Side chains at the interface between a minibinder and a DUF2383 protein

The target is a bacterial protein containing a DUF2383 domain. Its site is largely helical, with an aromatic, nonpolar patch beside a stretch of polar and charged side chains. The binder is a helical miniprotein of 87 residues. Every structure and binding effect described here is computed, and none is measured.

Target sequence: MTNSNLSSGSTDDSTNIGGRSDEATRQLNSFLRGEISAAETYRMAIEKVSDADKSHAANLGLLREIQAEHGRAAQAIRDRIRELGGEPSDSSGAWGAWAKFTQGTANLFGDASSLKSLKEGEEHGLKDYQEGLDDIDATSADLVSNQLIPAQQRHINLLDQLINSVGRA

Starting binder sequence: SDEEDAADVARLRKMTIDELRAFKDRETERALRELPPELFAEFFEELRKPIIKASFAAGRAGTSEEVKATMIRYLVSFLRIARRLRQ

Folding the sequences together gives this model.
């Protein structure tokens, strides 16, 4: 992001990681969309758990904590994209179409079978971060490696604990 | 069946995203009308894993074609579950 005055075409101010700053911004925006969608998925799961299992308040507290961590991850990625001179994705196109498609389905989320599916989603997100490190600049890679990947692992561990406490195999 | 799944995919691929959303709403209404009420809990429970998996996949989608593919995969699961429970 060091040479914003080079926006006049094909001149290189690429980072050493994954090539050009545009590639890093695209990869970071992919990560951002993942975090926004994760936060939304947890919101729906929390609503259903509250309806179906009011006696498990500790589960709700942990799920709310994970949801909040995804929200903070999204903000950290937005901030980093802006530091690179990019525009954080706010695409209402494809993502908005999914949100609209799922309207009225919140009751499909909740209970222990949801916990296993949430864990699988977190594992996929962890893999996405690990695979995307080569496509972003060094500073962004530090953010992902030092903050976002550890958070994904914490979520997986917390979900394992929740799954075991419910007694689900 | 695999043949029924393939037929559903072929039909759903011809729809626009707006048509897929309307299709989801109609098929949800149809399922609630046609399934015995005692099976509603099982129907929604079986949809839970597909919808959560699809929700994470949709977040990773970078194009409308990828989101549409996610919708179709979910709807195929939906239709398969509904057919099985109607029996």
């Amino acid at each position: 992001m060091t040479n914003s005055n080079l926006s006049s075409g094909s001149t290189d101010d690429s980072t050493n990681i994954g090539g050009r700053s545009d590639e890093a911004t695209r990869q970071l925006n992919s990560f951002l969309r993942g975090e926004i969608s994760a936060a939304e998925t947890y919101r729906m799961a929390i609503e259903k758990v509250s309806d179906a299992d009011k006696s498990h308040a500790a589960n709700l507290g942990l799920l709310r904590e994970i949801q909040a961590e995804h929200g903070r991850a999204a903000q950290a990625i937005r901030d980093r994209i802006r530091e690179l001179g990019g525009e954080p994705s706010d695409s209402s196109g494809a993502w908005g179409a999914w949100a609209k498609f799922t309207q009225g389905t919140a009751n499909l989320f909740g209970d222990a079978s949801s916990l296993k599916s949430l864990k699988e989603g977190e594992e996929h997100g962890l893999k996405d971060y690990q695979e995307g490190l080569d496509d972003i600049d060094a500073t962004s890679a530090d953010l992902v490696s030092n903050q976002l990947i550890p958070a994904q692992q914490r979520h997986i561990n917390l979900l394992d604990q929740l799954i075991n406490s419910v007694g689900r195999a | 069946s695999d043949e029924e799944d393939a037929a559903d995919v072929a039909r759903l691929r011809k729809m626009t995203i707006d048509e897929l959303r309307a299709f989801k709403d109609r098929e949800t209404e149809r399922a609630l009308r046609e399934l015995p009420p005692e099976l509603f809990a099982e129907f929604f429970e079986e949809l839970r894993k597909p919808i959560i998996k699809a929700s994470f996949a949709a977040g990773r989608a970078g194009t409308s074609e990828e989101v549409k593919a996610t919708m179709i995969r979910y709807l195929v699961s939906f239709l398969r579950i509904a057919r099985r429970l109607r029996q």

At the outset, the binder's second, third and fourth helices surround the target's Trp98 and Phe101, and the third continues past the target's Phe109 toward Glu120 and Asp128. Each substitution is made in the binder, and each mutant is compared with the working design, the best one so far.

What happens with Val67Arg + Leu75Tyr in the fourth helix? The mutant ranks lower and is set aside. The new arginine still meets the target's Ala94, and the tyrosine its Phe101, but the binder's Lys24 and Glu45 lose hydrogen bonds to target Gln103 and Ser113. Larger, more polar groups may fit this nonpolar patch poorly, though neither substitution can be blamed alone.

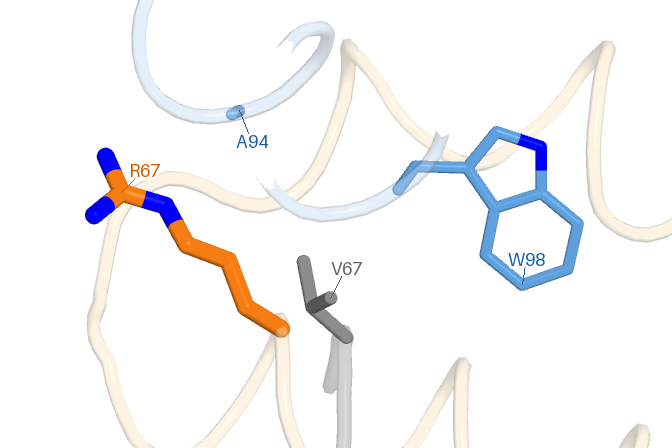
Val67Arg near target Ala94 and Trp98, with the old side chain gray, the new one orange and target residues blue. Here and below, any dashes link polar atoms that lie close in one sampled model; a bond that most other predictions lack is treated as absent in the text.

How does Phe43Trp + Ser55Thr + Phe56His fare in the third helix? It ranks about level, so the working design stays. The binder shifts on the target, and its position 43 has no lasting contact either way. Thr55 hydrogen-bonds to target Trp98, where serine bonded to Thr41, and His56 leaves the phenylalanine's place by target Ala38, Thr41, Leu118 and Gly121 for His124. Gains and losses may simply cancel.

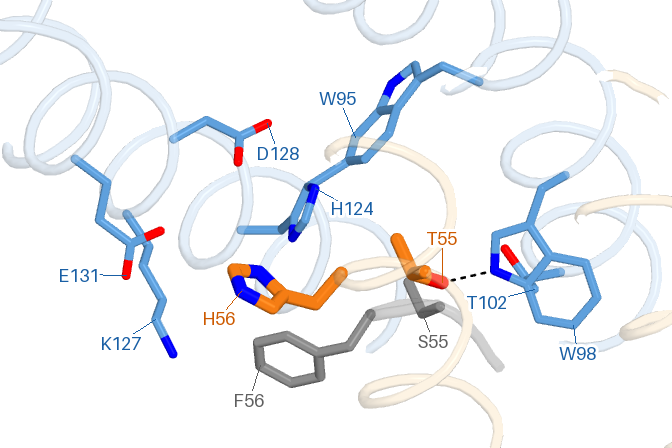
Phe56His and Ser55Thr near target Trp95, Trp98, His124 and Asp128, with the old binder laid onto the new pose.

And Arg21Ile + Ile52Val + Phe56His? This mutant comes out far ahead in the prediction and becomes the working design. In the second helix, Ile21 keeps the arginine's contacts with target Lys100 and Phe101 while removing a positive charge beside that lysine. Val52 lies against target Ser117 and Glu120, having left Phe109 and Ser114. His56 rests on target His124 and hydrogen-bonds to Asp128, which phenylalanine cannot do. Each could help, but histidine brought no net gain with its earlier partners, so the credit belongs to the set.

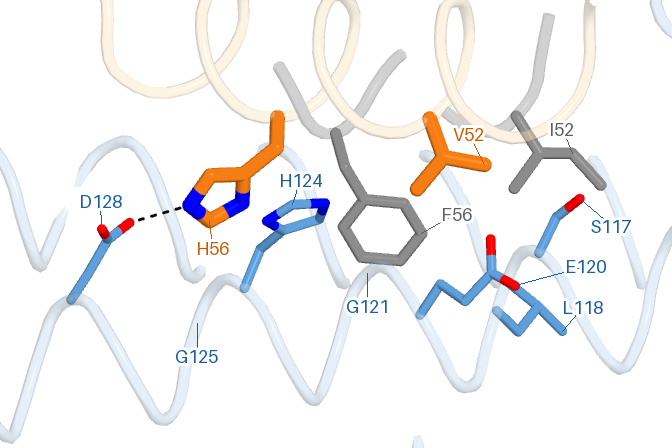
Phe56His and Ile52Val near target Ser117, Glu120, His124 and Asp128.

What of two tyrosines, Ile51Tyr + His56Tyr? Predicted affinity holds about steady, and neither is kept. Tyr51 trades the isoleucine's contact with target Trp98 for Thr102 and Thr105, retaining Phe109. Tyr56 reproduces the histidine's contacts with target His124 and Asp128, suggesting that either ring, being able to donate a hydrogen bond, can serve here.

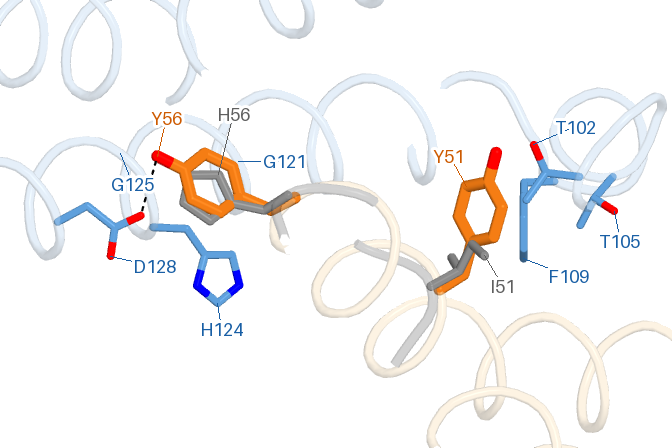
His56Tyr and Ile51Tyr near target Thr102, Thr105, Phe109, His124 and Asp128.

Where does Ser55Thr + Thr70Ala land? It ranks higher, and both substitutions are carried forward. The binder's Ser55 already hydrogen-bonds to target Trp98; threonine preserves that bond and, with its extra methyl group, also reaches Trp95. Across in the fourth helix, Ala70 still touches target Trp98 without the threonine's hydroxyl. Together they plausibly make a snugger, less polar seat for the tryptophans.

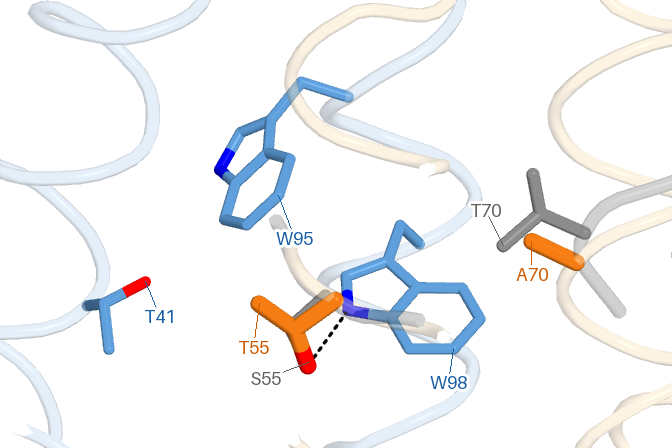
Ser55Thr and Thr70Ala near target Thr41, Trp95 and Trp98.

What does Ile51Ala do by itself? Predicted affinity decreases, so the isoleucine stays. In the working design it leans against target Thr105, whereas alanine makes no lasting contact. A lone methyl group is probably too short to fill the space between the helices.

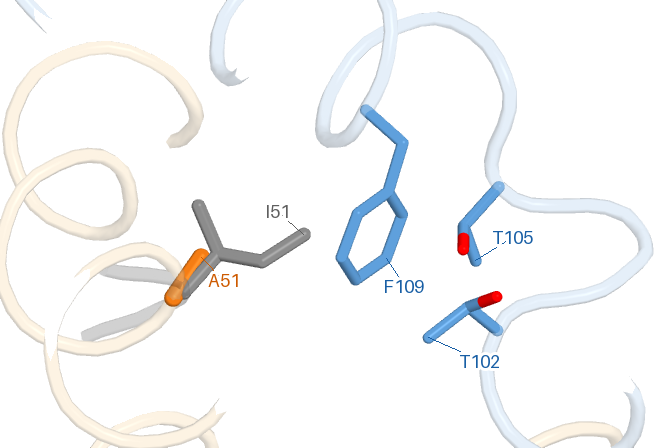
Ile51Ala near target Thr102, Thr105 and Phe109.

And Ile51Leu, at the same position? This one comes out ahead in the prediction and is adopted. Leucine contacts target Phe109 in place of Thr105, and the binder's Arg48 gains a hydrogen bond to target Ser117. Since leucine and isoleucine are the same size, shape is the likely cause: branching farther from the backbone may bring nonpolar surface up to the aromatic ring.

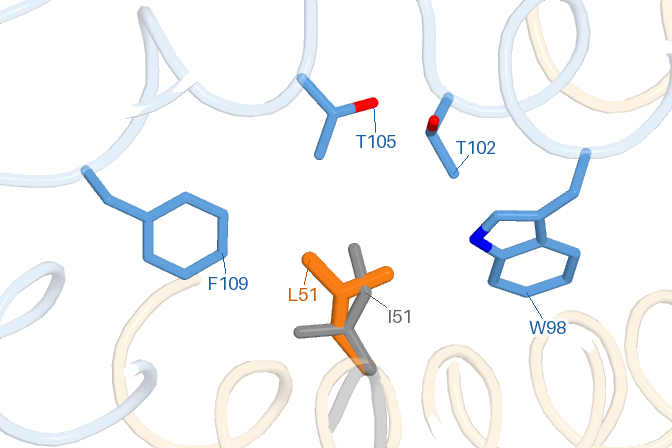
Ile51Leu near target Trp98, Thr102, Thr105 and Phe109.

What follows from Glu45Phe + Arg60Lys, at separate ends of the third helix's contact face? The mutant ranks far lower and is dropped. Phe45 loses the glutamate's hydrogen bond to target Ser113 and finds no replacement. Arg60 had hydrogen-bonded to target Ser30 and formed a salt bridge with Asp128, while Lys60 only grazes Arg33. Lysine retains the charge but lacks arginine's broad, forked hydrogen-bonding group. Either loss could account for the drop.

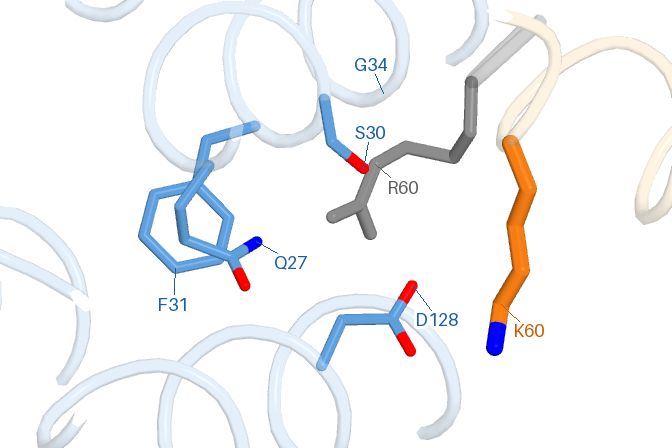
Arg60Lys near target Ser30, Phe31 and Asp128.

How about Lys49Ser + Arg60Thr + Gly62Val? Predicted affinity decreases sharply, and the working design is unchanged. Ser49 gains a hydrogen bond to target Glu120, which the lysine only brushed, and Val62, in the loop, adds little contact. Thr60 keeps the backbone bond to target Arg33 but gives up Ser30 and Asp128, while the binder's Arg48 loses its hold on target Phe109 and Ser117. Removing Arg60 is a likely cause, though replacing a flexible glycine could also strain the loop.

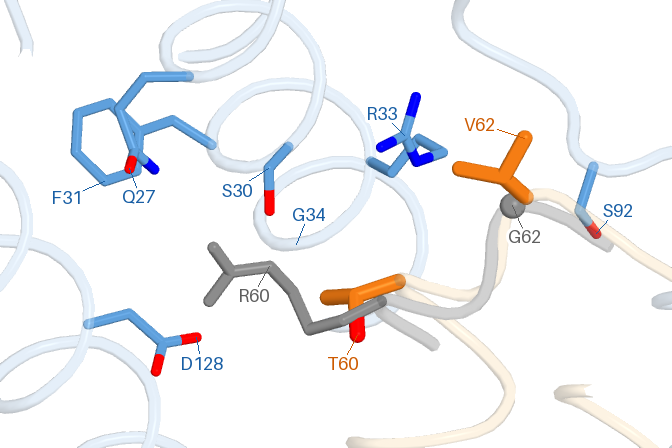
Arg60Thr and Gly62Val near target Ser30, Arg33, Ser92 and Asp128.

What comes of Ile21Phe + His56Asn + Ala58Phe? It falls far behind in the prediction and is discarded. Both phenylalanines touch more of the target, Phe21 adding Ala97 and Phe58 adding Ala94 and Trp95. Yet the binder's Val67 loses target Ala94 and Trp98, and its Met71 loses Ala97, as though the new bulk pushes the fourth helix away. The shorter Asn56 also lacks the hydrogen bond to target Asp128. More contact at one position can evidently come with less at another.

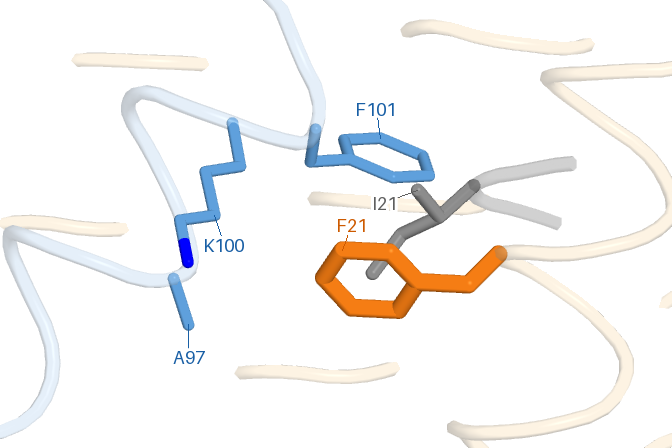
Ile21Phe near target Ala97, Lys100 and Phe101.

What if a ring is removed, with Phe44Ala? The ranking hardly moves, and the phenylalanine is retained. It lies against target Leu108 and Phe109, which alanine only skims. The binder's Phe40, one helical turn away, now picks up target Leu108 and may make up the difference.

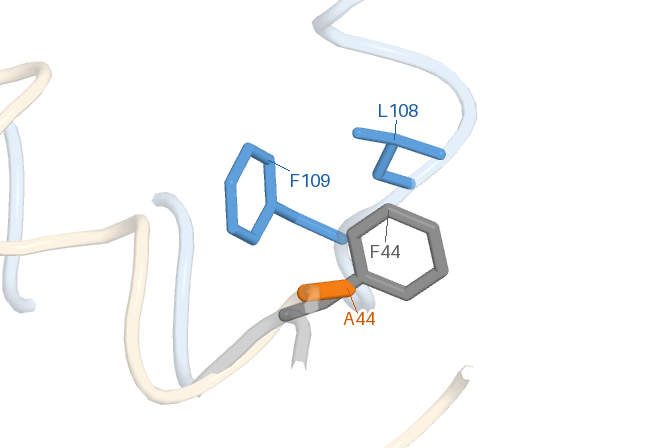
Phe44Ala near target Leu108 and Phe109.

What about Glu45Leu alone? Predicted affinity decreases steeply, so the glutamate remains. Leucine cannot hydrogen-bond to target Ser113 and makes no lasting contact. The binder's Arg48 also loses its hydrogen bond to target Ser117 and its salt bridge with Glu120, and Thr55 slips from target Trp95. Glu45 thus seems to support a wider polar network, perhaps by positioning Arg48. That also fits the earlier mutant with a nonpolar phenylalanine here.

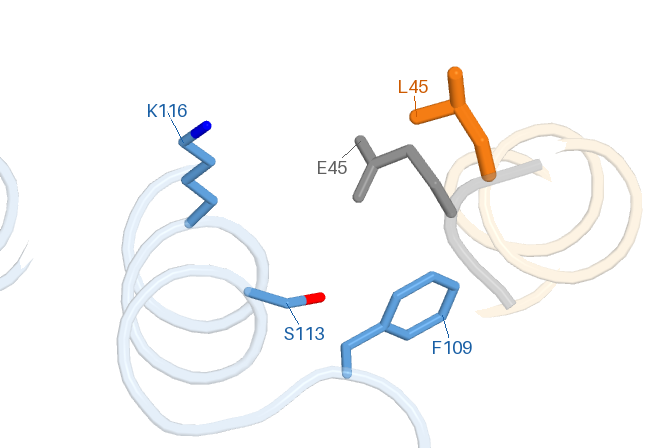
Glu45Leu near target Phe109, Ser113 and Lys116.

How does Ile21Thr compare? It comes out about even in the prediction and is not adopted. Threonine keeps the contact with target Phe101 but lets go of Lys100. The latter contact appears dispensable, and the position tolerates a smaller, polar side chain.

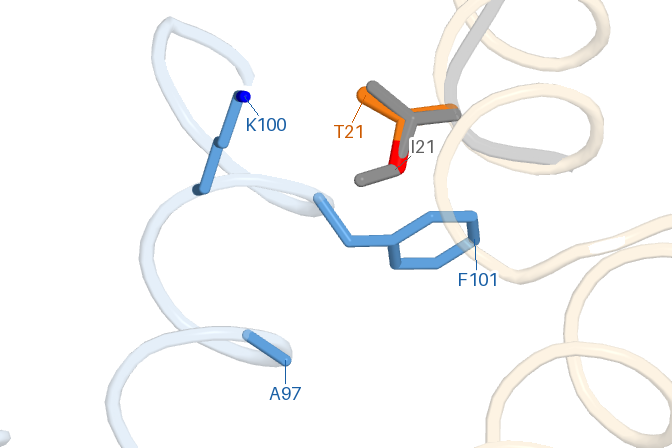
Ile21Thr near target Ala97, Lys100 and Phe101.

What is the effect of Ala58Ser + Arg60Ser + Thr63Ile? The mutant ranks much lower and is left aside. The binder shifts position, and Ser58 loses the alanine's contact with target Trp98. Ser60 hydrogen-bonds to target Arg33 but no longer reaches Ser30 or Asp128. In the loop, Ile63 gains target Trp95, where threonine only brushed Ala94. The result again points toward Arg60, although it is never changed alone.

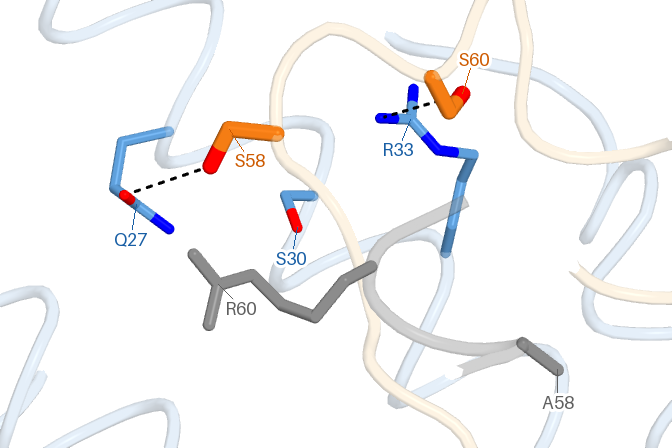
Arg60Ser and Ala58Ser near target Gln27, Ser30 and Arg33, with the old binder laid onto the new pose.

And Ile17Tyr + Ala54Gln? This mutant comes out behind in the prediction, leaving the working design as it is. Tyr17 settles against target Ala97, which isoleucine scarcely reached, and Gln54 touches target Trp98 as alanine did. The contacts do not explain the decline, though a polar amide may be costly to bury beside tryptophan.

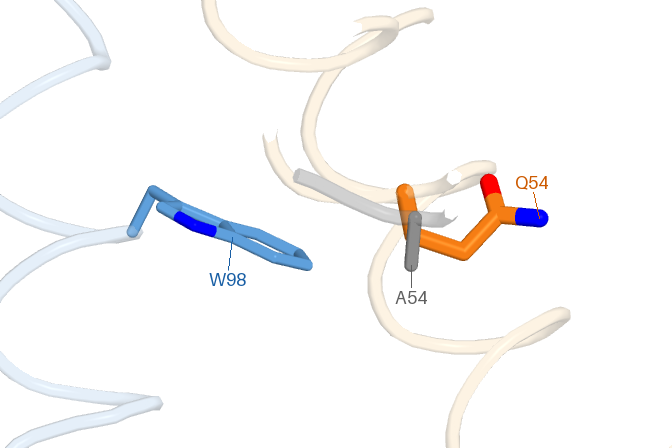
Ala54Gln near target Trp98.

The best design overall carries Arg21Ile + Ile51Leu + Ile52Val + Ser55Thr + Phe56His + Thr70Ala. It ranks far higher than the start, and its interface is predicted with confidence.

Final binder sequence: SDEEDAADVARLRKMTIDELIAFKDRETERALRELPPELFAEFFEELRKPLVKATHAAGRAGTSEEVKAAMIRYLVSFLRIARRLRQ

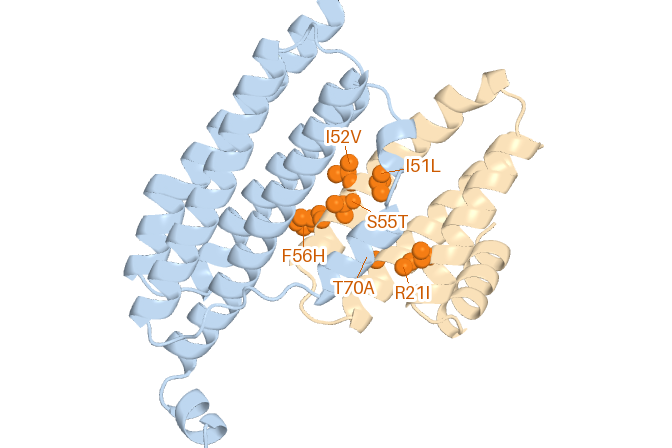
The whole final complex, with the target pale blue, the binder pale orange and side chains that differ from the start as orange spheres.

So what does this target want from a binder? Around its Trp95, Trp98 and Phe101, the predictions favor a close, mostly nonpolar surface: binder Ala54, Ala58, Val67, Ala70, Met71, Tyr74 and Leu75, with Thr55 supplying a hydrogen bond. Against target Phe109, they favor leucine at binder position 51. Binder positions 21 and 44 are more forgiving.

Along the polar stretch, the predictions favor binder Glu45 for target Ser113, Arg48 for Ser117 and Glu120 with Val52 alongside, and a hydrogen-bonding ring at position 56 for His124 and Asp128. They also favor binder Arg60 spanning target Ser30 and Asp128, on the evidence of combined substitutions. They argue against a nonpolar residue at binder position 45, trimming position 51 to alanine and, less certainly, replacing Arg60 or crowding the target's aromatic patch with larger side chains.